# Mutational analysis of an antibody Fv against a fungal protein translocase subunit

The target is a protein translocase subunit from Fungi incertae sedis.

Target sequence: MDTFLKECREFIIPEIMDAVLHTDSETLHEWCSEATYNVLTAGFQDQVAQGLVSDCKILELRNLDLVSAKVLENDIPVLIISFNTQEITVFRNRLTREVVYGKEDAIEEVTYACVMTITPENLSNPLTRGVRVMDMAKHNSRAYI

Starting Fv, with VH and VL each numbered sequentially: VH: QVQLVQSGAEVKKPGASVKVSCKASGYDFNIPEIHWVRQAPGQGLEYMGWIFPLDGDTNYAQKFQGRVTMTRDTSISTVYMEVRRLRSDDTAVYYCATHLLHEDVWGQGTLVTVSS VL: DIVMTQSPSSLSASVGDRVTITCRASQNVSNYLHWYQHEPGKAPKLLIYAAKLLQGGVTSRFSGSGSGTDFTLTISTLQPEDFATYYCLQSFGSPGTFGGGTKVDIK

All structures and binding effects described here are computed predictions, and none has been measured.

(1) The first mutant carries VL F92Q in CDR-L3, where the phenylalanine grazes target Y101. The predicted call is essentially unchanged binding, so the starting design remains the reference, the best design so far. The glutamine finds no lasting contact, and VH N30 leaves target V67, suggesting that neither original contact contributes much.

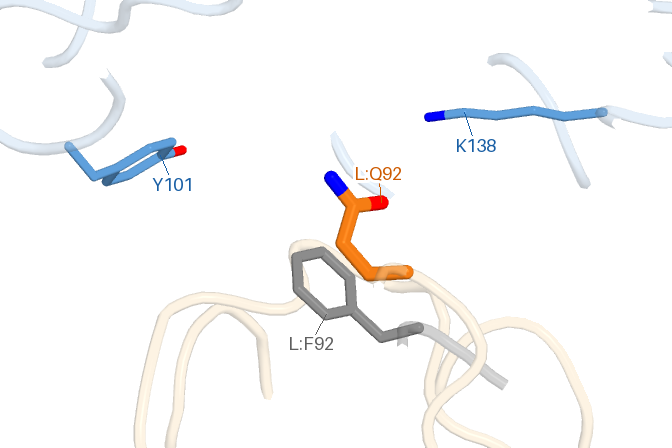
VL F92Q near target Y101 and K138, with the old side chain in gray, the new in orange and target residues in blue. Throughout, dashed lines are the polar contacts of just the one model drawn; the discussion ignores those that don't recur across predictions.

(2) VH L101N in CDR-H3 is combined with the framework mutation VL Y49F. The leucine rests on target V115 and M134 and hydrogen-bonds through its backbone to target D135, while the tyrosine lies against target V39. Relative to the reference, the pair is predicted to strongly disfavor complex formation. No reliable binding arrangement emerges. Placing a polar amide on a hydrophobic patch is a plausible cause, although the two mutations are not separated.

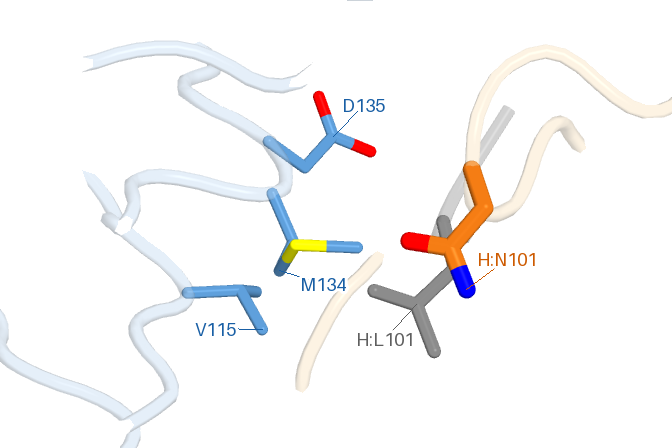
VH L101N with target V115, M134 and D135.

(3) VH L101I alone replaces the same leucine on target V115 and M134. In this binder, it is predicted to impair binding severely. Again the complex cannot be modelled with confidence. Since isoleucine preserves size and hydrophobicity, the site probably depends on shape, and branching nearer the backbone may spoil the fit.

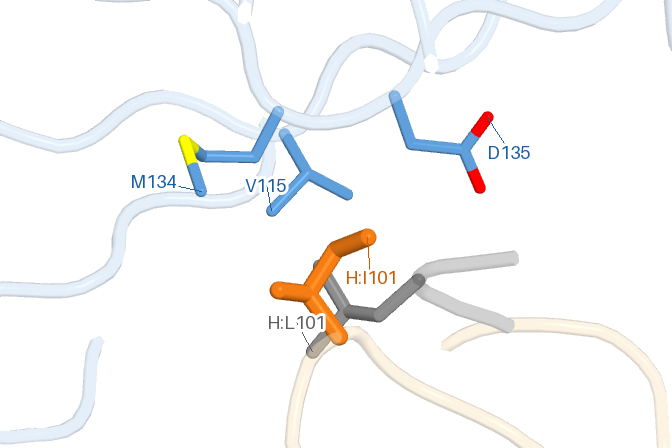
VH L101I with target V115, M134 and D135.

(4) VH I31V in CDR-H1 accompanies VH F52Y in CDR-H2. The isoleucine has no stable contact, and the phenylalanine lies against target H139. The computed result is a gain in binding, and this mutant becomes the reference. VH V31 meets target I80, while VH Y52 stays on target H139. VH E33 gains a hydrogen bond to that histidine, VL F92 settles against target Y101, and VH N30 leaves target V67. The loops may seat better, but neither mutation can be credited alone.

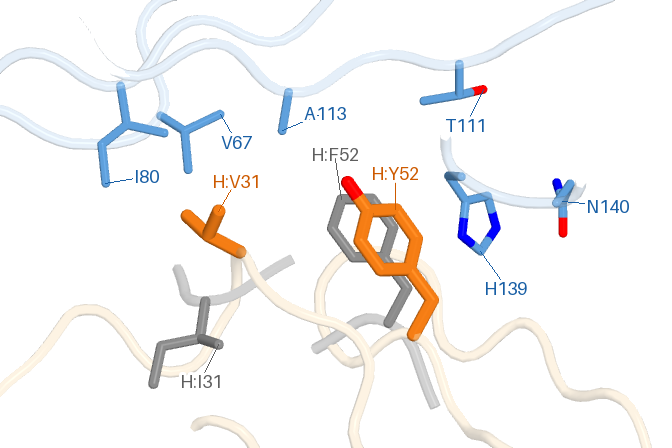
VH I31V and F52Y with target V67, I80, T111, A113, H139 and N140.

(5) VH H99R changes a CDR-H3 residue that makes no persistent target contact. The mutant is expected to bind better and is carried forward. The arginine likewise has no steady partner on the target, and VL F92 loses its packing against target Y101, so the contacts do not explain the gain.

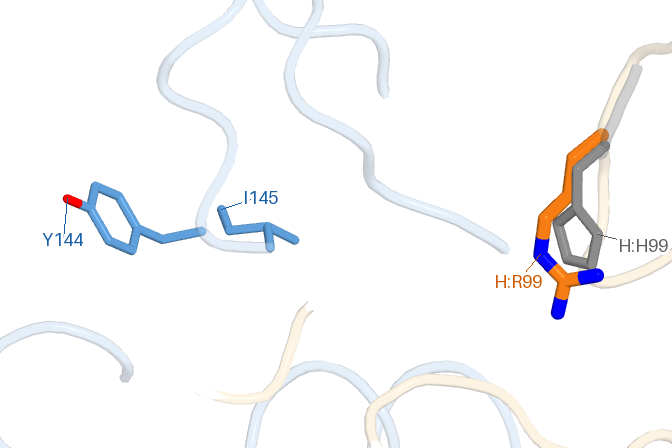
VH H99R near target Y144 and I145.

(6) VH P32Y replaces a CDR-H1 proline that does not steadily engage the target. The prediction is enhanced binding, and the mutation is kept. The tyrosine reaches target A137. VH D28 shifts its packing from target S68 to I80, VH V31 moves from target I80 to A113, and VH Y52 adds target T111, although VH L101 loses target M134. An aromatic ring, perhaps helped by a freer backbone, seems to cover the target's strands more fully.

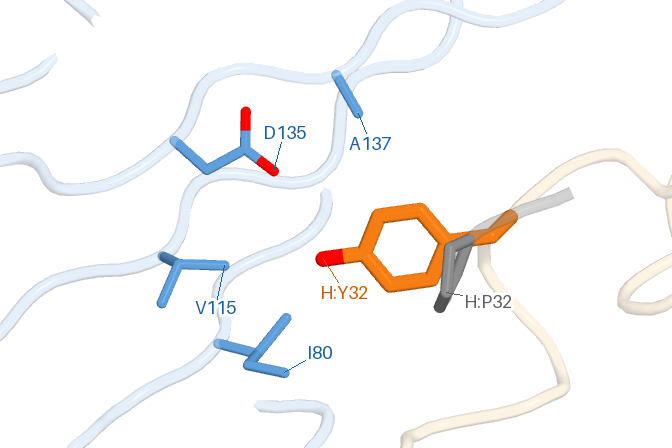
VH P32Y with target I80, V115, D135 and A137.

(7) VH N30R alters a CDR-H1 asparagine that now lacks a stable contact. Compared with the reference, it seems in the model to disfavor complex formation and is discarded. The arginine hydrogen-bonds to the backbone of target V67, VH V31 regains target I80, and VH Y32 bonds to target D135, while VH D28 loses its bond to target S68. The loop's rearrangement may cost more than the new contacts return.

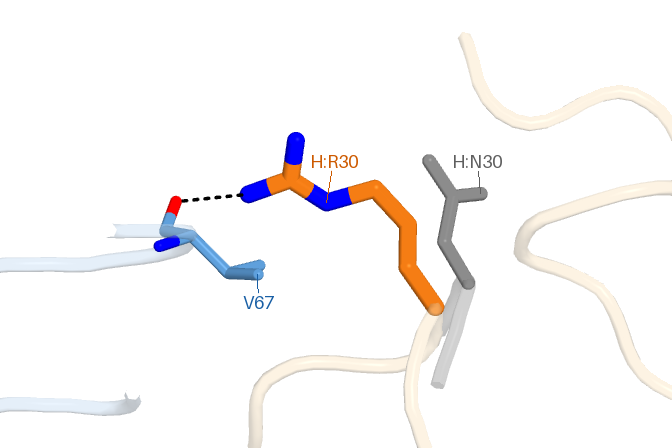
VH N30R beside target V67.

(8) VH E33P replaces the CDR-H1 glutamate that both leans on and hydrogen-bonds to target H139. Once introduced, it is predicted to impair binding greatly. Proline still touches the histidine, but the hydrogen bond is gone and the Fv shifts on the target. Both the missing carboxylate and the constrained backbone could contribute.

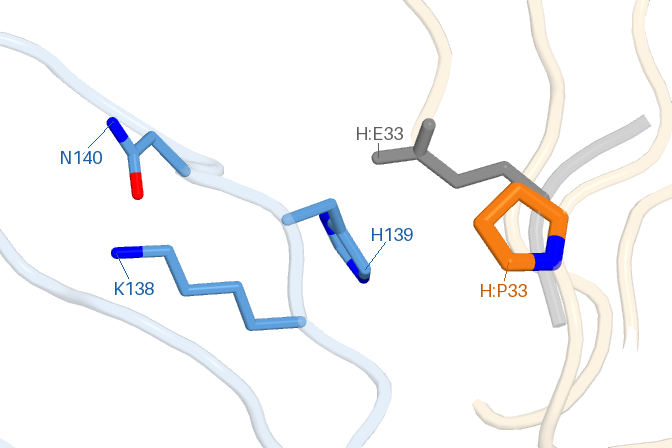
VH E33P with target K138, H139 and N140.

(9) VH Y52G removes the CDR-H2 ring that covers target T111 and H139. The modelled result is a large loss of binding relative to the reference. Glycine scarcely reaches the histidine, VH V31 leaves target V67 and A113, and VH Y32 leaves target A137. New contacts with target I80, D135 and A143 do not compensate. The ring probably supplies packing of its own and helps position CDR-H1.

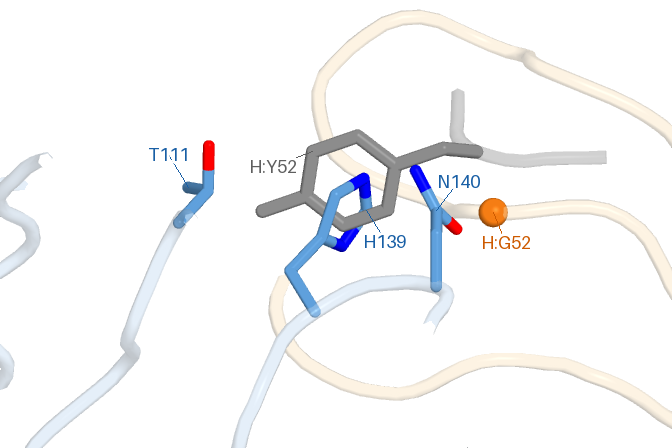
VH Y52G with target T111, H139 and N140.

(10) VH L100F enlarges a CDR-H3 residue that only brushes target D135. This mutant is predicted to bind better and becomes the reference. The phenylalanine lies against target I80. VH D28 adds target V67, VH Y32 adds target A113, and VH L101 recovers target M134, though VH H102 loses its bond to the target T36 backbone. The larger ring plausibly fills space over the hydrophobic strand surface that leucine leaves open.

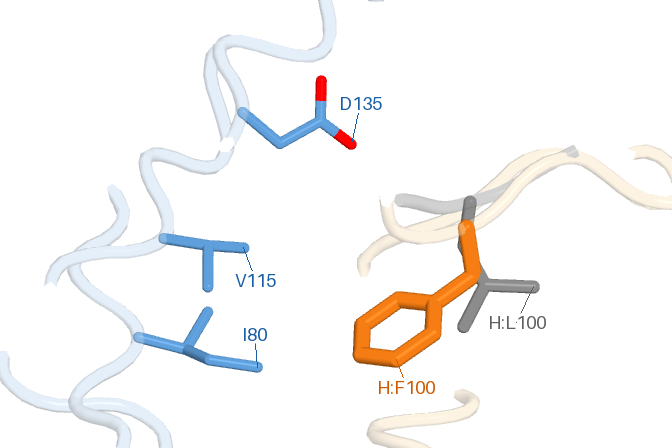
VH L100F with target I80, V115 and D135.

(11) VH H102R changes a CDR-H3 histidine that nestles against target A35, T36 and D135, hydrogen-bonding to target T36 and the M134 backbone. Against the reference, it is computed to disfavor complex formation strongly. The arginine touches target V39 and forms a salt bridge with target D135, but both histidine bonds disappear, along with some CDR-H1 packing. A compact polar ring appears to fit this junction of helix and strand better than a long cation.

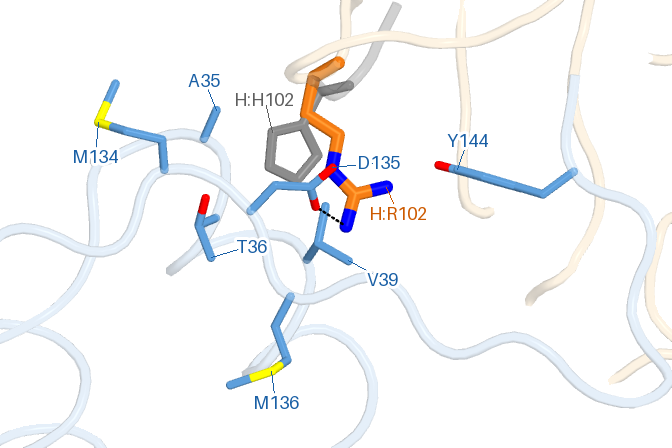
VH H102R with target A35, T36, V39, M134 and D135.

(12) VH D28E lengthens a CDR-H1 aspartate that contacts target V67 and I80 and hydrogen-bonds to target S68. In this binder it has no appreciable predicted effect and is not retained. Glutamate touches all three residues without the hydrogen bond, which therefore seems dispensable or compensated. VL Y32 and A50 gain contacts with target Y144, while a salt bridge between VH D57 and target R142 lapses.

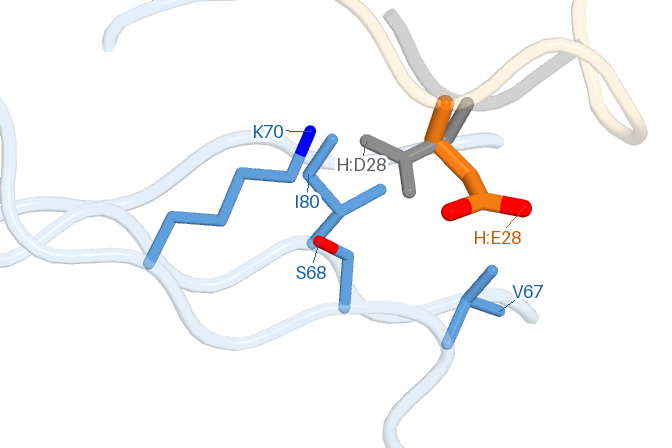
VH D28E with target V67, S68, K70 and I80.

(13) VL S94R replaces a CDR-L3 serine with no lasting target contact. The computed result is approximate parity with the reference, which stands. The arginine lies against target S141 and hydrogen-bonds to the backbone of target N140 and S141, while the VH D57 salt bridge is lost. Such polar contacts may only repay the cost of desolvating and ordering a long side chain.

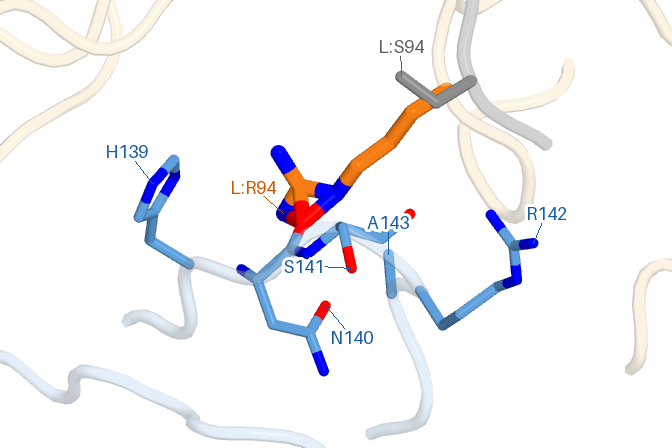
VL S94R with target H139, N140, S141, R142 and A143.

(14) VH Y32F removes the hydroxyl from the CDR-H1 ring that sits on target A113 and A137. The mutant is expected to bind about equally well, so tyrosine stays. Phenylalanine keeps both contacts, suggesting that the ring is what matters. Elsewhere, VH H35 meets target A143 and I145, VH R99 meets target Y144, and the VH D57 salt bridge again drops out.

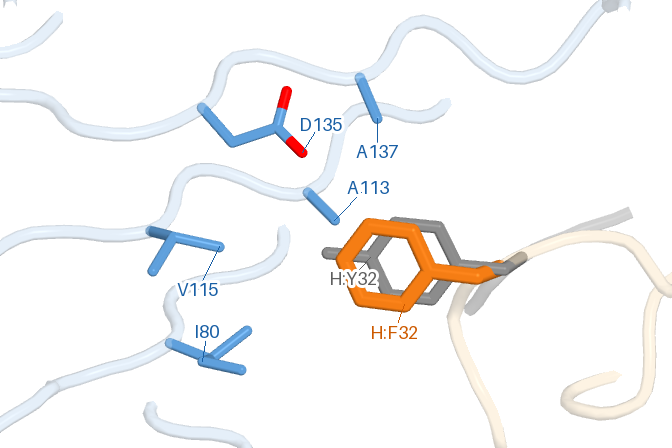
VH Y32F with target I80, A113, V115, D135 and A137.

(15) VH D55N in CDR-H2 is paired with VL S30N in CDR-L1. The aspartate has no stable contact, whereas the serine hydrogen-bonds to target Y101. The predicted call is reduced binding, and neither mutation is kept. Neither asparagine engages the target steadily, and despite some new contacts elsewhere, VH D28, Y32 and D57 lose target V67, A113 and R142, respectively. The missing serine bond or the removed charge could be responsible.

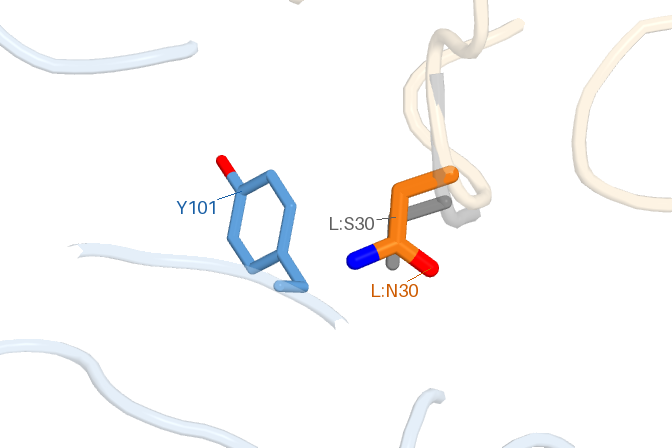
VL S30N beside target Y101.

(16) VH D57L replaces the CDR-H2 aspartate that forms the salt bridge with target R142. Relative to the reference, it is predicted to disfavor complex formation. Leucine merely skims target H139, VH Y32 loses target A113, and VL K52 loses its salt bridge to target D46. Because several neutral mutants also lack the bridge to target R142, the penalty more likely reflects these other losses or a poorly buried hydrophobic group.

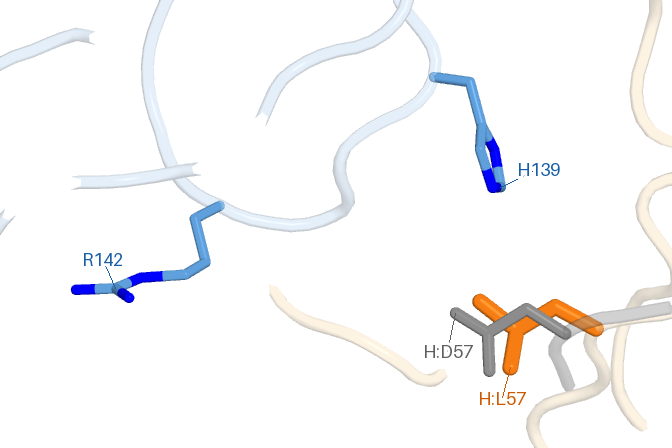
VH D57L with target H139 and R142.

(17) VL P95V changes a CDR-L3 proline that has no steady partner on the target. Its introduction has essentially no effect on modelled binding, and the reference is unchanged. Valine also makes no lasting contact, and only the VH D57 salt bridge is lost, consistent with a position outside the interface.

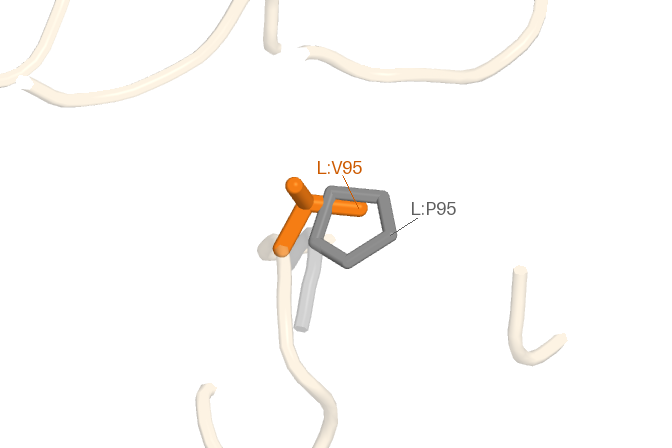
VL P95V, with no target residue close enough to be drawn.

The best design overall is mutant 10, which carries VH I31V, P32Y, F52Y, H99R and L100F with an unchanged VL. It is predicted to bind far better than the starting Fv, through a confidently modelled interface.

Final sequence: VH: QVQLVQSGAEVKKPGASVKVSCKASGYDFNVYEIHWVRQAPGQGLEYMGWIYPLDGDTNYAQKFQGRVTMTRDTSISTVYMEVRRLRSDDTAVYYCATRFLHEDVWGQGTLVTVSS VL: DIVMTQSPSSLSASVGDRVTITCRASQNVSNYLHWYQHEPGKAPKLLIYAAKLLQGGVTSRFSGSGSGTDFTLTISTLQPEDFATYYCLQSFGSPGTFGGGTKVDIK

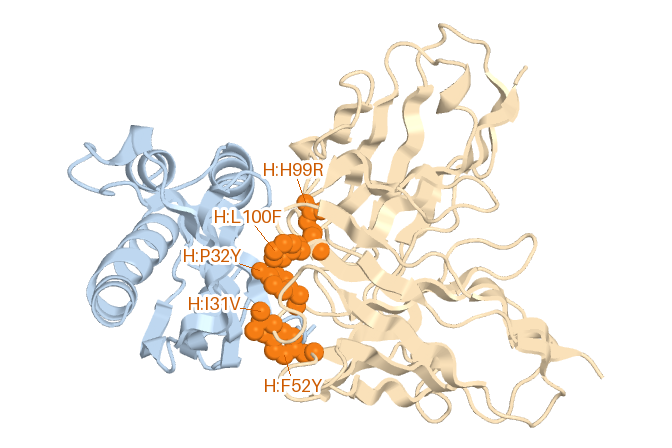
The final complex, with the target in pale blue, the Fv in pale orange and side chains that differ from the start as orange spheres.

The predictions favor a binder that covers the target's strands with well-fitted hydrophobic and aromatic side chains. These are leucine at VH 101 on target V115 and M134, phenylalanine at VH 100 on target I80, tyrosine or phenylalanine at VH 32 on target A113 and A137, and an aromatic ring at VH 52 on target T111 and H139. They also favor two polar anchors, VH H102 at target T36 and M134, and VH E33 at target H139. Either acidic residue serves at VH 28. Valine at VH 31 is supported only jointly with VH Y52, and arginine at VH 99 helps for reasons the contacts do not reveal. VL Y49, K52 and L53 meet the target's helical surface, though none is tested alone.

The changes to avoid, on these predictions, are reshaping VH L101 even to isoleucine, stripping the ring from VH 52, and placing proline at VH 33 or arginine at VH 102. Smaller penalties accompany VH N30R, VH D57L and the pairing of VH D55N with VL S30N. A new hydrogen bond or salt bridge does not by itself secure a predicted gain, and preserving the close fit of the VH loops appears to matter more.